The target is V-type ATP synthase subunit F from an unclassified Bacillota bacterium.

Target sequence: MHKIAVIGDEDSILGFRALGVSVFPVRSGKEAETALRSAARQGYAVIYITEGYAGEIIDAITEYGRKPLPVVLTIPDFRGNRGAAMEKIRRTVEKALGADILFGKEGNA

Starting minibinder sequence: MSKEEKKKELIEIKEFKIPAEIINLLINSAKLIITGIELKEAPEEEKKKIEKEHKRLKKIIAENAKKLGKLQEEVEKLLEELES

Here is the predicted structure of the unmutated complex.
């Protein structure tokens, strides 16, 4: 069973909750690390963490980067500048897809 | 459409429609990653099913990106109309 989790400030993850995705609201880096490790134990395959908390727990995220599961990805806080958030989302999806399907030119000739 | 209606539509697109489409894009991208993991681990008899889902998600993601592009074009059009 493969699941998606989103960890972050409640305001930043509201849209994911509304669309039925498992969310872990947190208020500190310590809570974010606990949520990350808990989600990993529960078998979540992809875990998004908002960048504000991701920066506070880089060591824990790096540990999971050495394993095939879970895939931990940083996403922007949606409370701030949406232009900067759009570019960071583009990079996140490009890593996930391994291709330039989003926002870019199509490969059709 | 009046100036006031155009301003309301602009707010609706920028504050609600675009953010919602971005969230959908992220959810579907995560699902695509999961199918890639499943393909590496799945027994042979299940691979065709997972490959079908992987292809389906690629199409949905392309549709998400196209809709996001159309919403951005709508924003540009409304901004031009409000300046005239």

Every structure and outcome here comes from computation, and no affinity has been measured.

The starting design is the first template, the best design so far against which a variant is judged. The first variant has isoleucine in place of Leu26, a residue in the binder's first helix that packs against the target's Phe16, Tyr48 and Phe78 and shares a backbone hydrogen bond with Tyr48. Predicted affinity falls, and the binder cannot be placed reliably. Isoleucine branches closer to the backbone than leucine, which may fit these aromatic neighbors poorly.

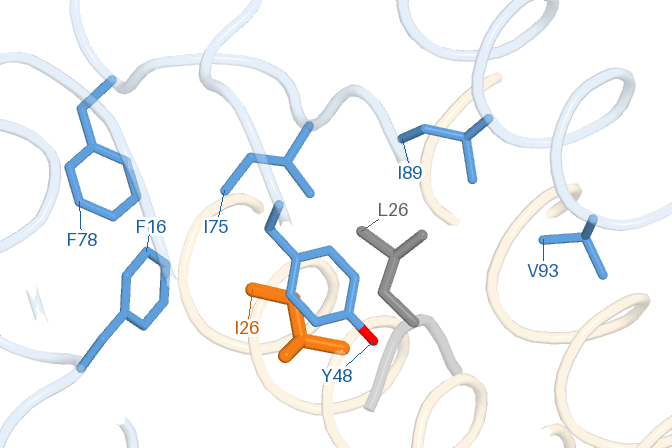
Isoleucine in place of binder Leu26 near target Phe16, Tyr48 and Phe78, with the old side chain gray, the new one orange and target residues blue. In every panel, a dashed line is a polar contact in that particular model; the text counts only contacts that most of the models share.

In the binder's second helix, methionine goes in place of Ile61, which rests against the target's Leu97. The calculation disfavors this replacement and leaves the binding arrangement uncertain. Both residues are hydrophobic, but flexible methionine may make a less stable partner for Leu97.

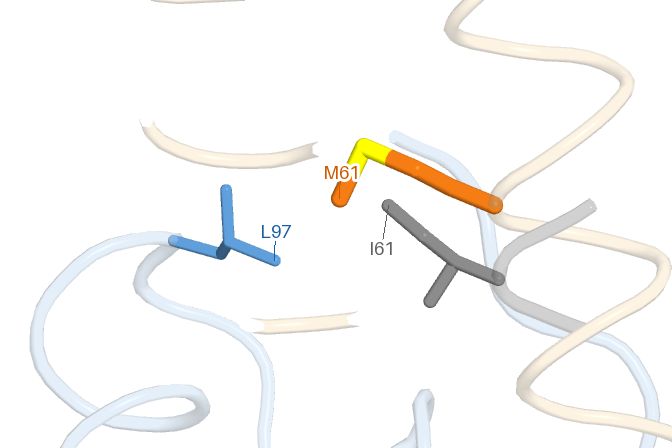
Methionine in place of binder Ile61, beside target Leu97.

Next comes valine in place of the binder's Ile34, which lies against the target's His2, Ile4, Ala45 and Val46. The change is predicted to be damaging, and no dependable complex emerges. Valine is only one carbon smaller, suggesting that this patch needs isoleucine's full reach.

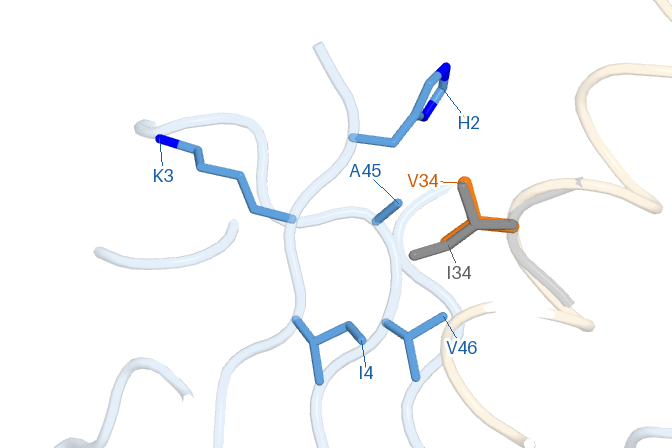
Valine in place of binder Ile34, overlaid on the template's pose near target His2, Ile4, Ala45 and Val46.

Another variant carries isoleucine in place of Lys31, a first-helix residue that only grazes the target's Ile4. Predicted affinity drops, with the binder's position left in doubt. So faint an original contact does not explain the loss.

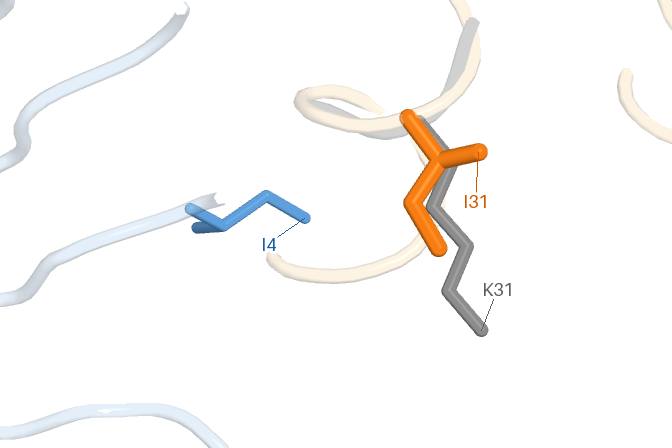
Isoleucine in place of binder Lys31, overlaid on the template's pose near target Ile4.

Further along that helix, asparagine is tried in place of Ile37, which packs against the target's Leu69. This is disfavored by the calculation, which finds no convincing way to seat the binder. A polar amide is probably a poor partner for leucine, and asparagine also supports helices less well.

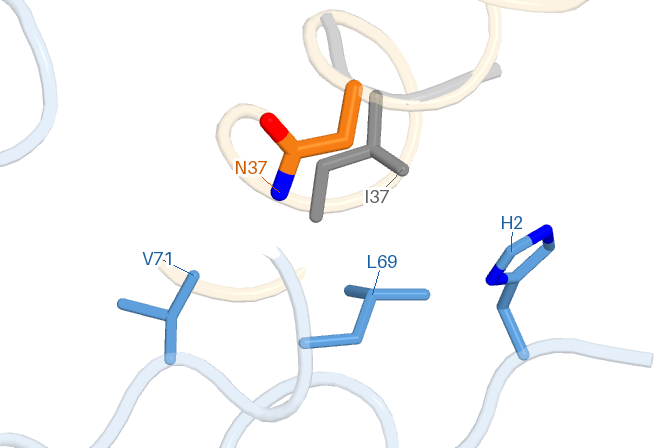
Asparagine in place of binder Ile37, overlaid on the template's pose near target His2, Leu69 and Val71.

Two binder replacements now come together: leucine in place of Ile23, which contacts the target's Gly15, Phe16 and Leu19, and tyrosine in place of Ala65, which just brushes the target's Leu102. The pair is predicted to be tolerated, with no clear gain, so the template stays. Leu23 keeps the same partners, while Tyr65 packs against the target's Arg90 and Phe103 and hydrogen-bonds to the Arg90 backbone. The added contacts may be worth little, or the two changes may offset each other.

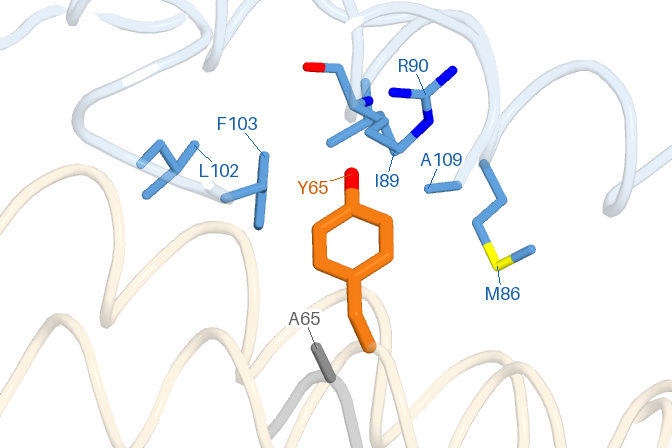
Tyrosine in place of binder Ala65, near target Arg90, Leu102 and Phe103.

The following variant has tryptophan in place of Ile23, again facing the target's Gly15, Phe16 and Leu19. Here predicted affinity declines and the modelled complex becomes unreliable. Since leucine fits in the paired variant, the likely problem is that tryptophan's double ring is too bulky for this shallow surface.

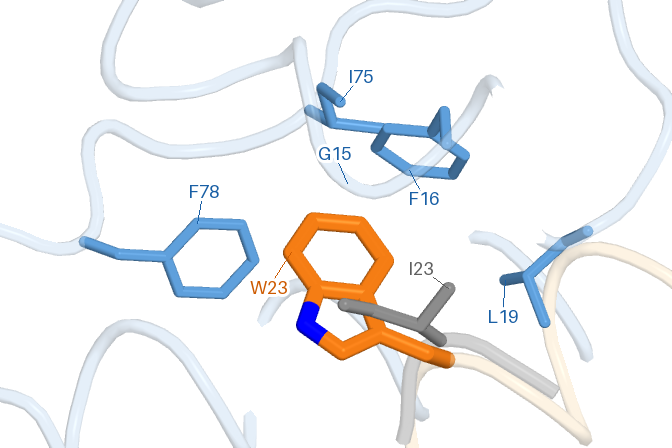
Tryptophan in place of binder Ile23, near target Gly15, Phe16 and Leu19.

Midway along the first helix, isoleucine goes in place of Ser29, which makes only glancing contact with the target's Tyr48 and Val93. Predicted affinity rises, and this variant becomes the template. Ile29 packs against Val93, although the binder's Ile34 loses its contact with the target's Ala45. The gain plausibly comes from covering a hydrophobic surface that the small, polar serine hardly reaches.

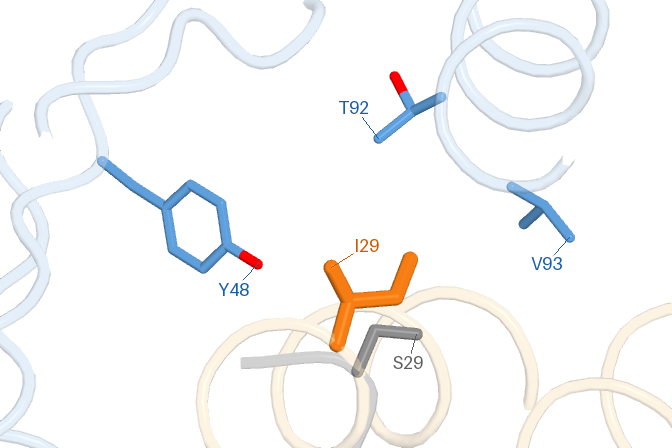
Isoleucine in place of binder Ser29, near target Tyr48, Thr92 and Val93.

On this template, tyrosine is put in place of Lys58, a second-helix residue that packs against the target's Leu97 and Asp100 and forms a salt bridge with the latter. Predicted affinity is essentially unchanged, and lysine is retained. Tyr58 keeps only the Leu97 contact. Either the salt bridge contributes little, or the ring's packing makes up for it.

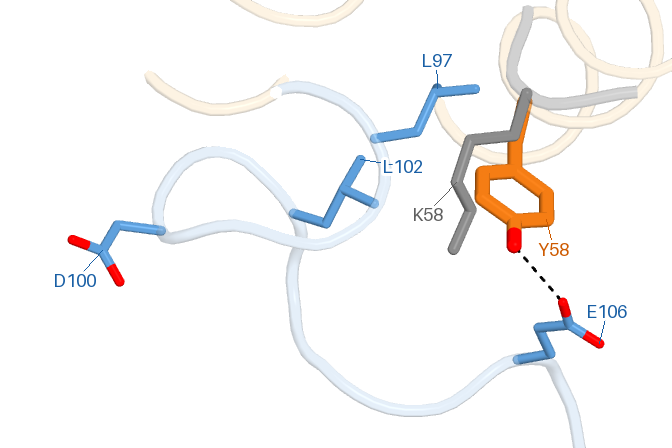
Tyrosine in place of binder Lys58, near target Leu97 and Asp100.

The next variant has tyrosine in place of Leu26, which in this template contacts the target's Phe16 and Tyr48, with the backbone hydrogen bond to Tyr48. Predicted affinity rises sharply, making this the new template. Tyr26 preserves those interactions and also reaches the target's Ile75, Pro76, Ile89 and Thr92. Elsewhere, binder Pro19 meets target Phe78, and binder Leu32 meets target Ala96. The long, flat ring appears to fill a largely hydrophobic pocket that leucine only partly occupies.

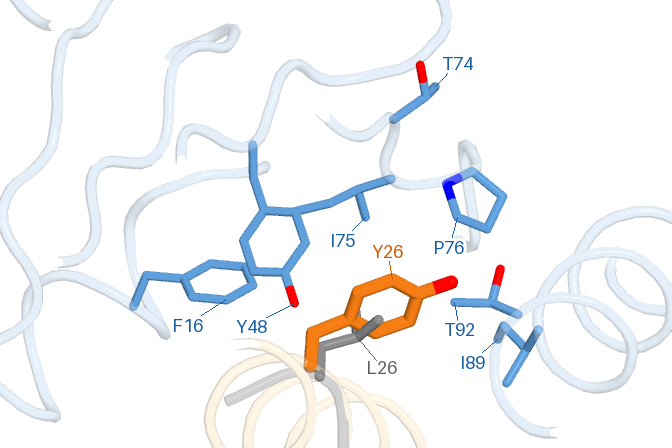
Tyrosine in place of binder Leu26, near target Phe16, Tyr48, Ile75, Pro76, Ile89 and Thr92.

With Tyr26 present, serine returns in place of Ile29, which now packs against the target's Ala96. The reversal is predicted to be severely damaging, so isoleucine stays. Ser29 merely skims the target's Tyr48, Val93 and Ala96. Hydrophobic bulk here seems to matter even with the neighboring pocket filled.

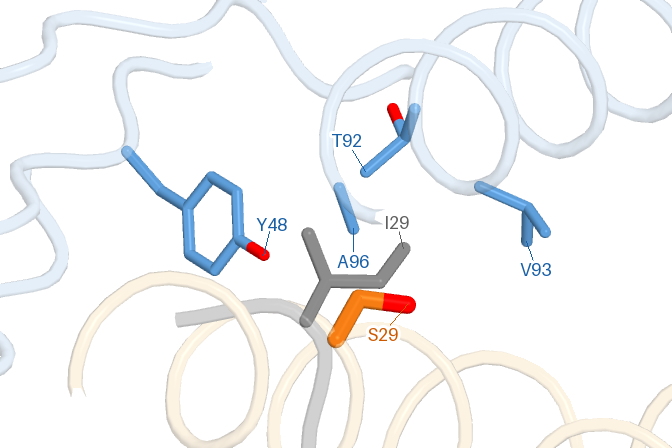
Serine in place of binder Ile29, near target Tyr48, Val93 and Ala96.

Toward the end of the second helix, leucine is tried in place of Gln72, which leans on the target's Met86. The calculation disfavors it. Leu72 still packs against Met86, so the contacts give no clear explanation. A polar tip may simply suit this spot near the target's Arg82.

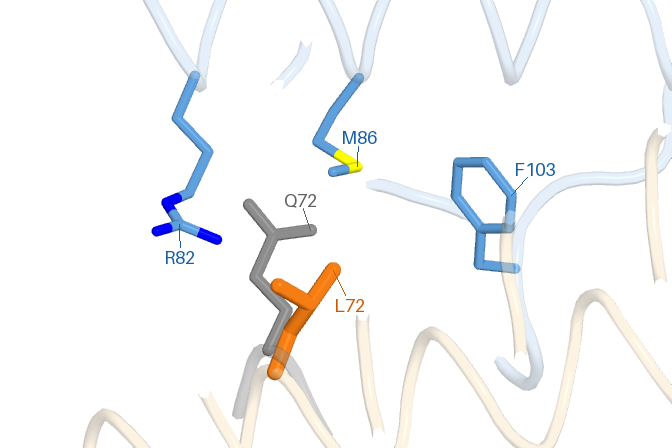
Leucine in place of binder Gln72, near target Arg82 and Met86.

Another variant puts glycine in place of the binder's Tyr26, the residue engaging the target's Phe16, Tyr48, Ile75, Pro76, Ile89 and Thr92. Predicted affinity falls steeply, and no trustworthy binding arrangement remains. Lacking a side chain, glycine presumably leaves the pocket empty, and its flexibility may also loosen the helix.

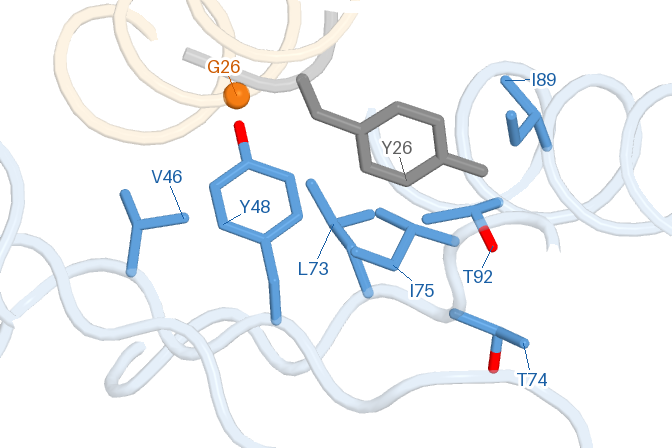
Glycine in place of binder Tyr26, near target Tyr48, Ile75, Ile89 and Thr92.

Leucine then goes in place of the binder's Lys58, whose contact in this template is with the target's Leu97. The replacement is predicted to be damaging. Leu58 packs against both Leu97 and Asp100, while binder Pro19 loses target Phe78. Lysine and tyrosine each offer a long body with a polar end, so a wholly nonpolar group may sit less comfortably beside the charged aspartate.

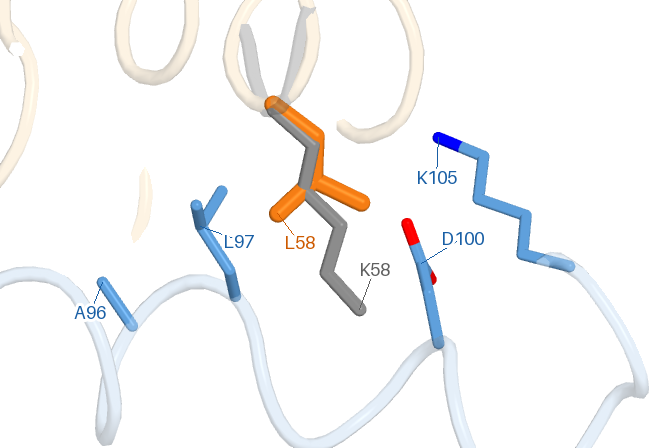
Leucine in place of binder Lys58, near target Leu97 and Asp100.

The next variant combines tyrosine in place of Leu39, in the first helix, with glutamate in place of Leu79, in the second. Neither leucine touches the target consistently. The pair is predicted to be advantageous, and both replacements enter the template. Tyr39 packs against the target's Leu102, while Glu79 has no lasting target contact. Binder Glu51 also meets Leu102, and binder Glu41 gains a hydrogen bond to the target's His2. The ring may extend the interface and the glutamate may suit an exposed position, but their contributions cannot be separated.

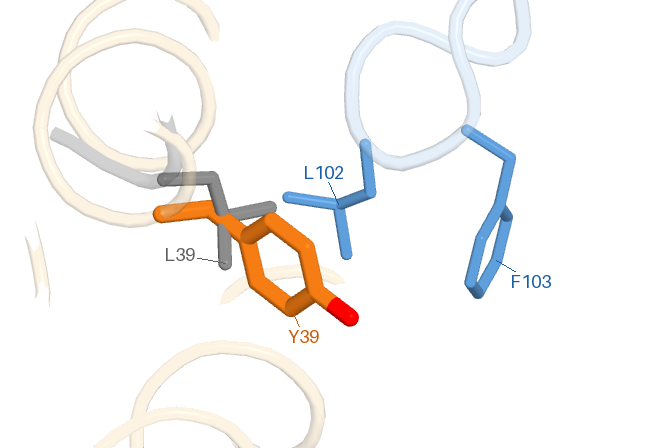
Tyrosine in place of binder Leu39, near target Leu102 and Phe103.

Another binder pair follows: arginine in place of Leu32, which contacts the target's Ala96, and glutamate in place of Gln72, which now contacts its Arg82 and Met86. Predicted affinity holds about level, and neither is kept. Arg32 hydrogen-bonds to the backbone of the target's Ala96 and Ala99, and Glu72 forms a salt bridge with Arg82 while staying against Met86. Among other shifts, binder Lys14 no longer sits near the like-charged Arg82, but the hydrogen bond from Glu41 to His2 disappears. New polar bonds must pay for displacing water, which may explain the even balance.

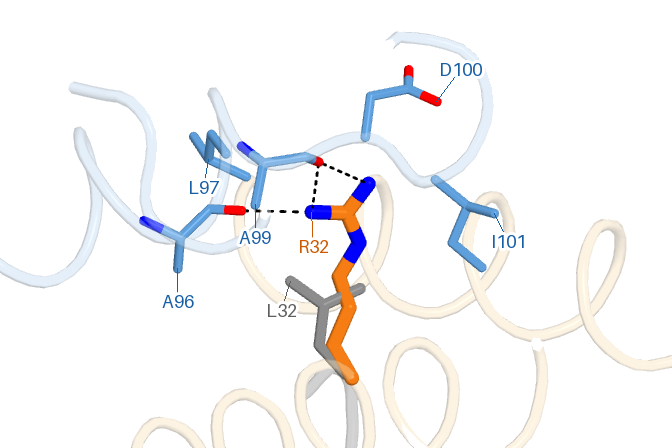
Arginine in place of binder Leu32, near target Ala96 and Ala99.

In the first helix, leucine in place of Ile18, which touches the target's Met86, accompanies phenylalanine in place of Tyr39, which touches its Leu102. The calculation treats the combination as neutral, leaving the template as it is. Leu18 packs against the target's Arg82 instead, and Phe39 keeps Leu102. This suggests that the tyrosine hydroxyl is dispensable, though the accompanying change could mask an effect.

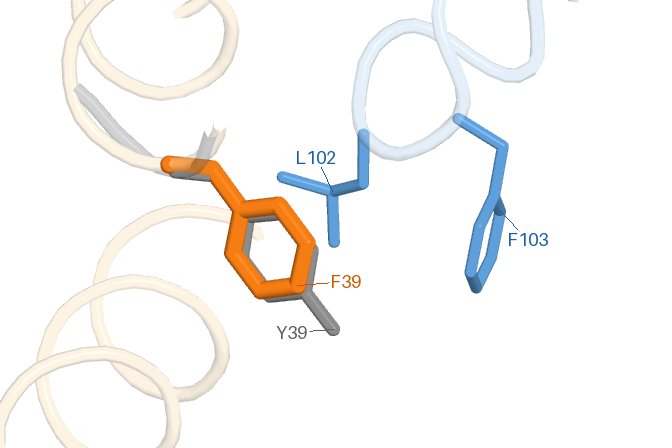
Phenylalanine in place of binder Tyr39, near target Leu102 and Phe103.

In the second helix, asparagine goes in place of Glu51, which rests against the target's Leu102. The change is predicted to be tolerated without benefit, and glutamate remains. The shorter Asn51 makes no persistent contact with the target, so this peripheral interaction probably contributes little.

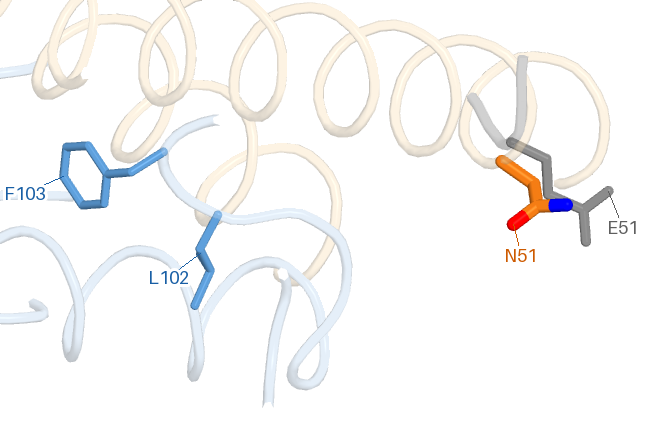
Asparagine in place of binder Glu51, near target Leu102 and Phe103.

The best design overall carries tyrosine in place of Leu26, isoleucine in place of Ser29, tyrosine in place of Leu39 and glutamate in place of Leu79. Its predicted affinity is far above that of the starting design, and its interface is modelled with confidence.

Final minibinder sequence: MSKEEKKKELIEIKEFKIPAEIINLYINIAKLIITGIEYKEAPEEEKKKIEKEHKRLKKIIAENAKKLGKLQEEVEKLEEELES

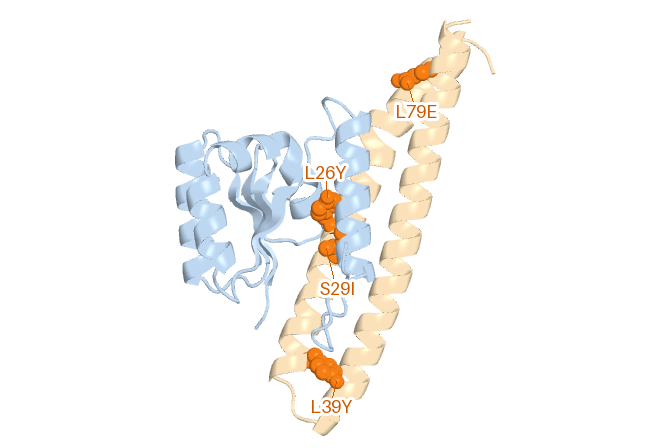
The whole final complex, with the target pale blue, the binder pale orange and side chains that differ from the start shown as orange spheres.

For this target, the predictions favor a closely fitted hydrophobic face on the binder's first helix. Its center is tyrosine at position 26, in the pocket lined by the target's Phe16, Tyr48, Ile75, Pro76 and Ile89, supported by isoleucine at 29 against the target helix bearing Val93 and Ala96. Around these, they favor a medium-sized aliphatic side chain at 23 against the target's Gly15 and Phe16, and isoleucine at 34 against its His2, Ile4 and Val46, at 37 against its Leu69, and at 61 against its Leu97.

At the margins, the calculation favors an aromatic ring at binder position 39, near the target's Leu102, though only tested as a gain together with glutamate at 79. Positions 58 and 72 appear to prefer polar-tipped side chains, while extra hydrogen bonds and salt bridges bring no clear predicted gain in the combinations tried. The predictions argue against shrinking the side chains at 26, 29 and 34, isoleucine at 26, tryptophan at 23, asparagine at 37 and methionine at 61. They also discourage adding hydrophobicity indiscriminately, as with isoleucine at 31 or leucine at 58 or 72.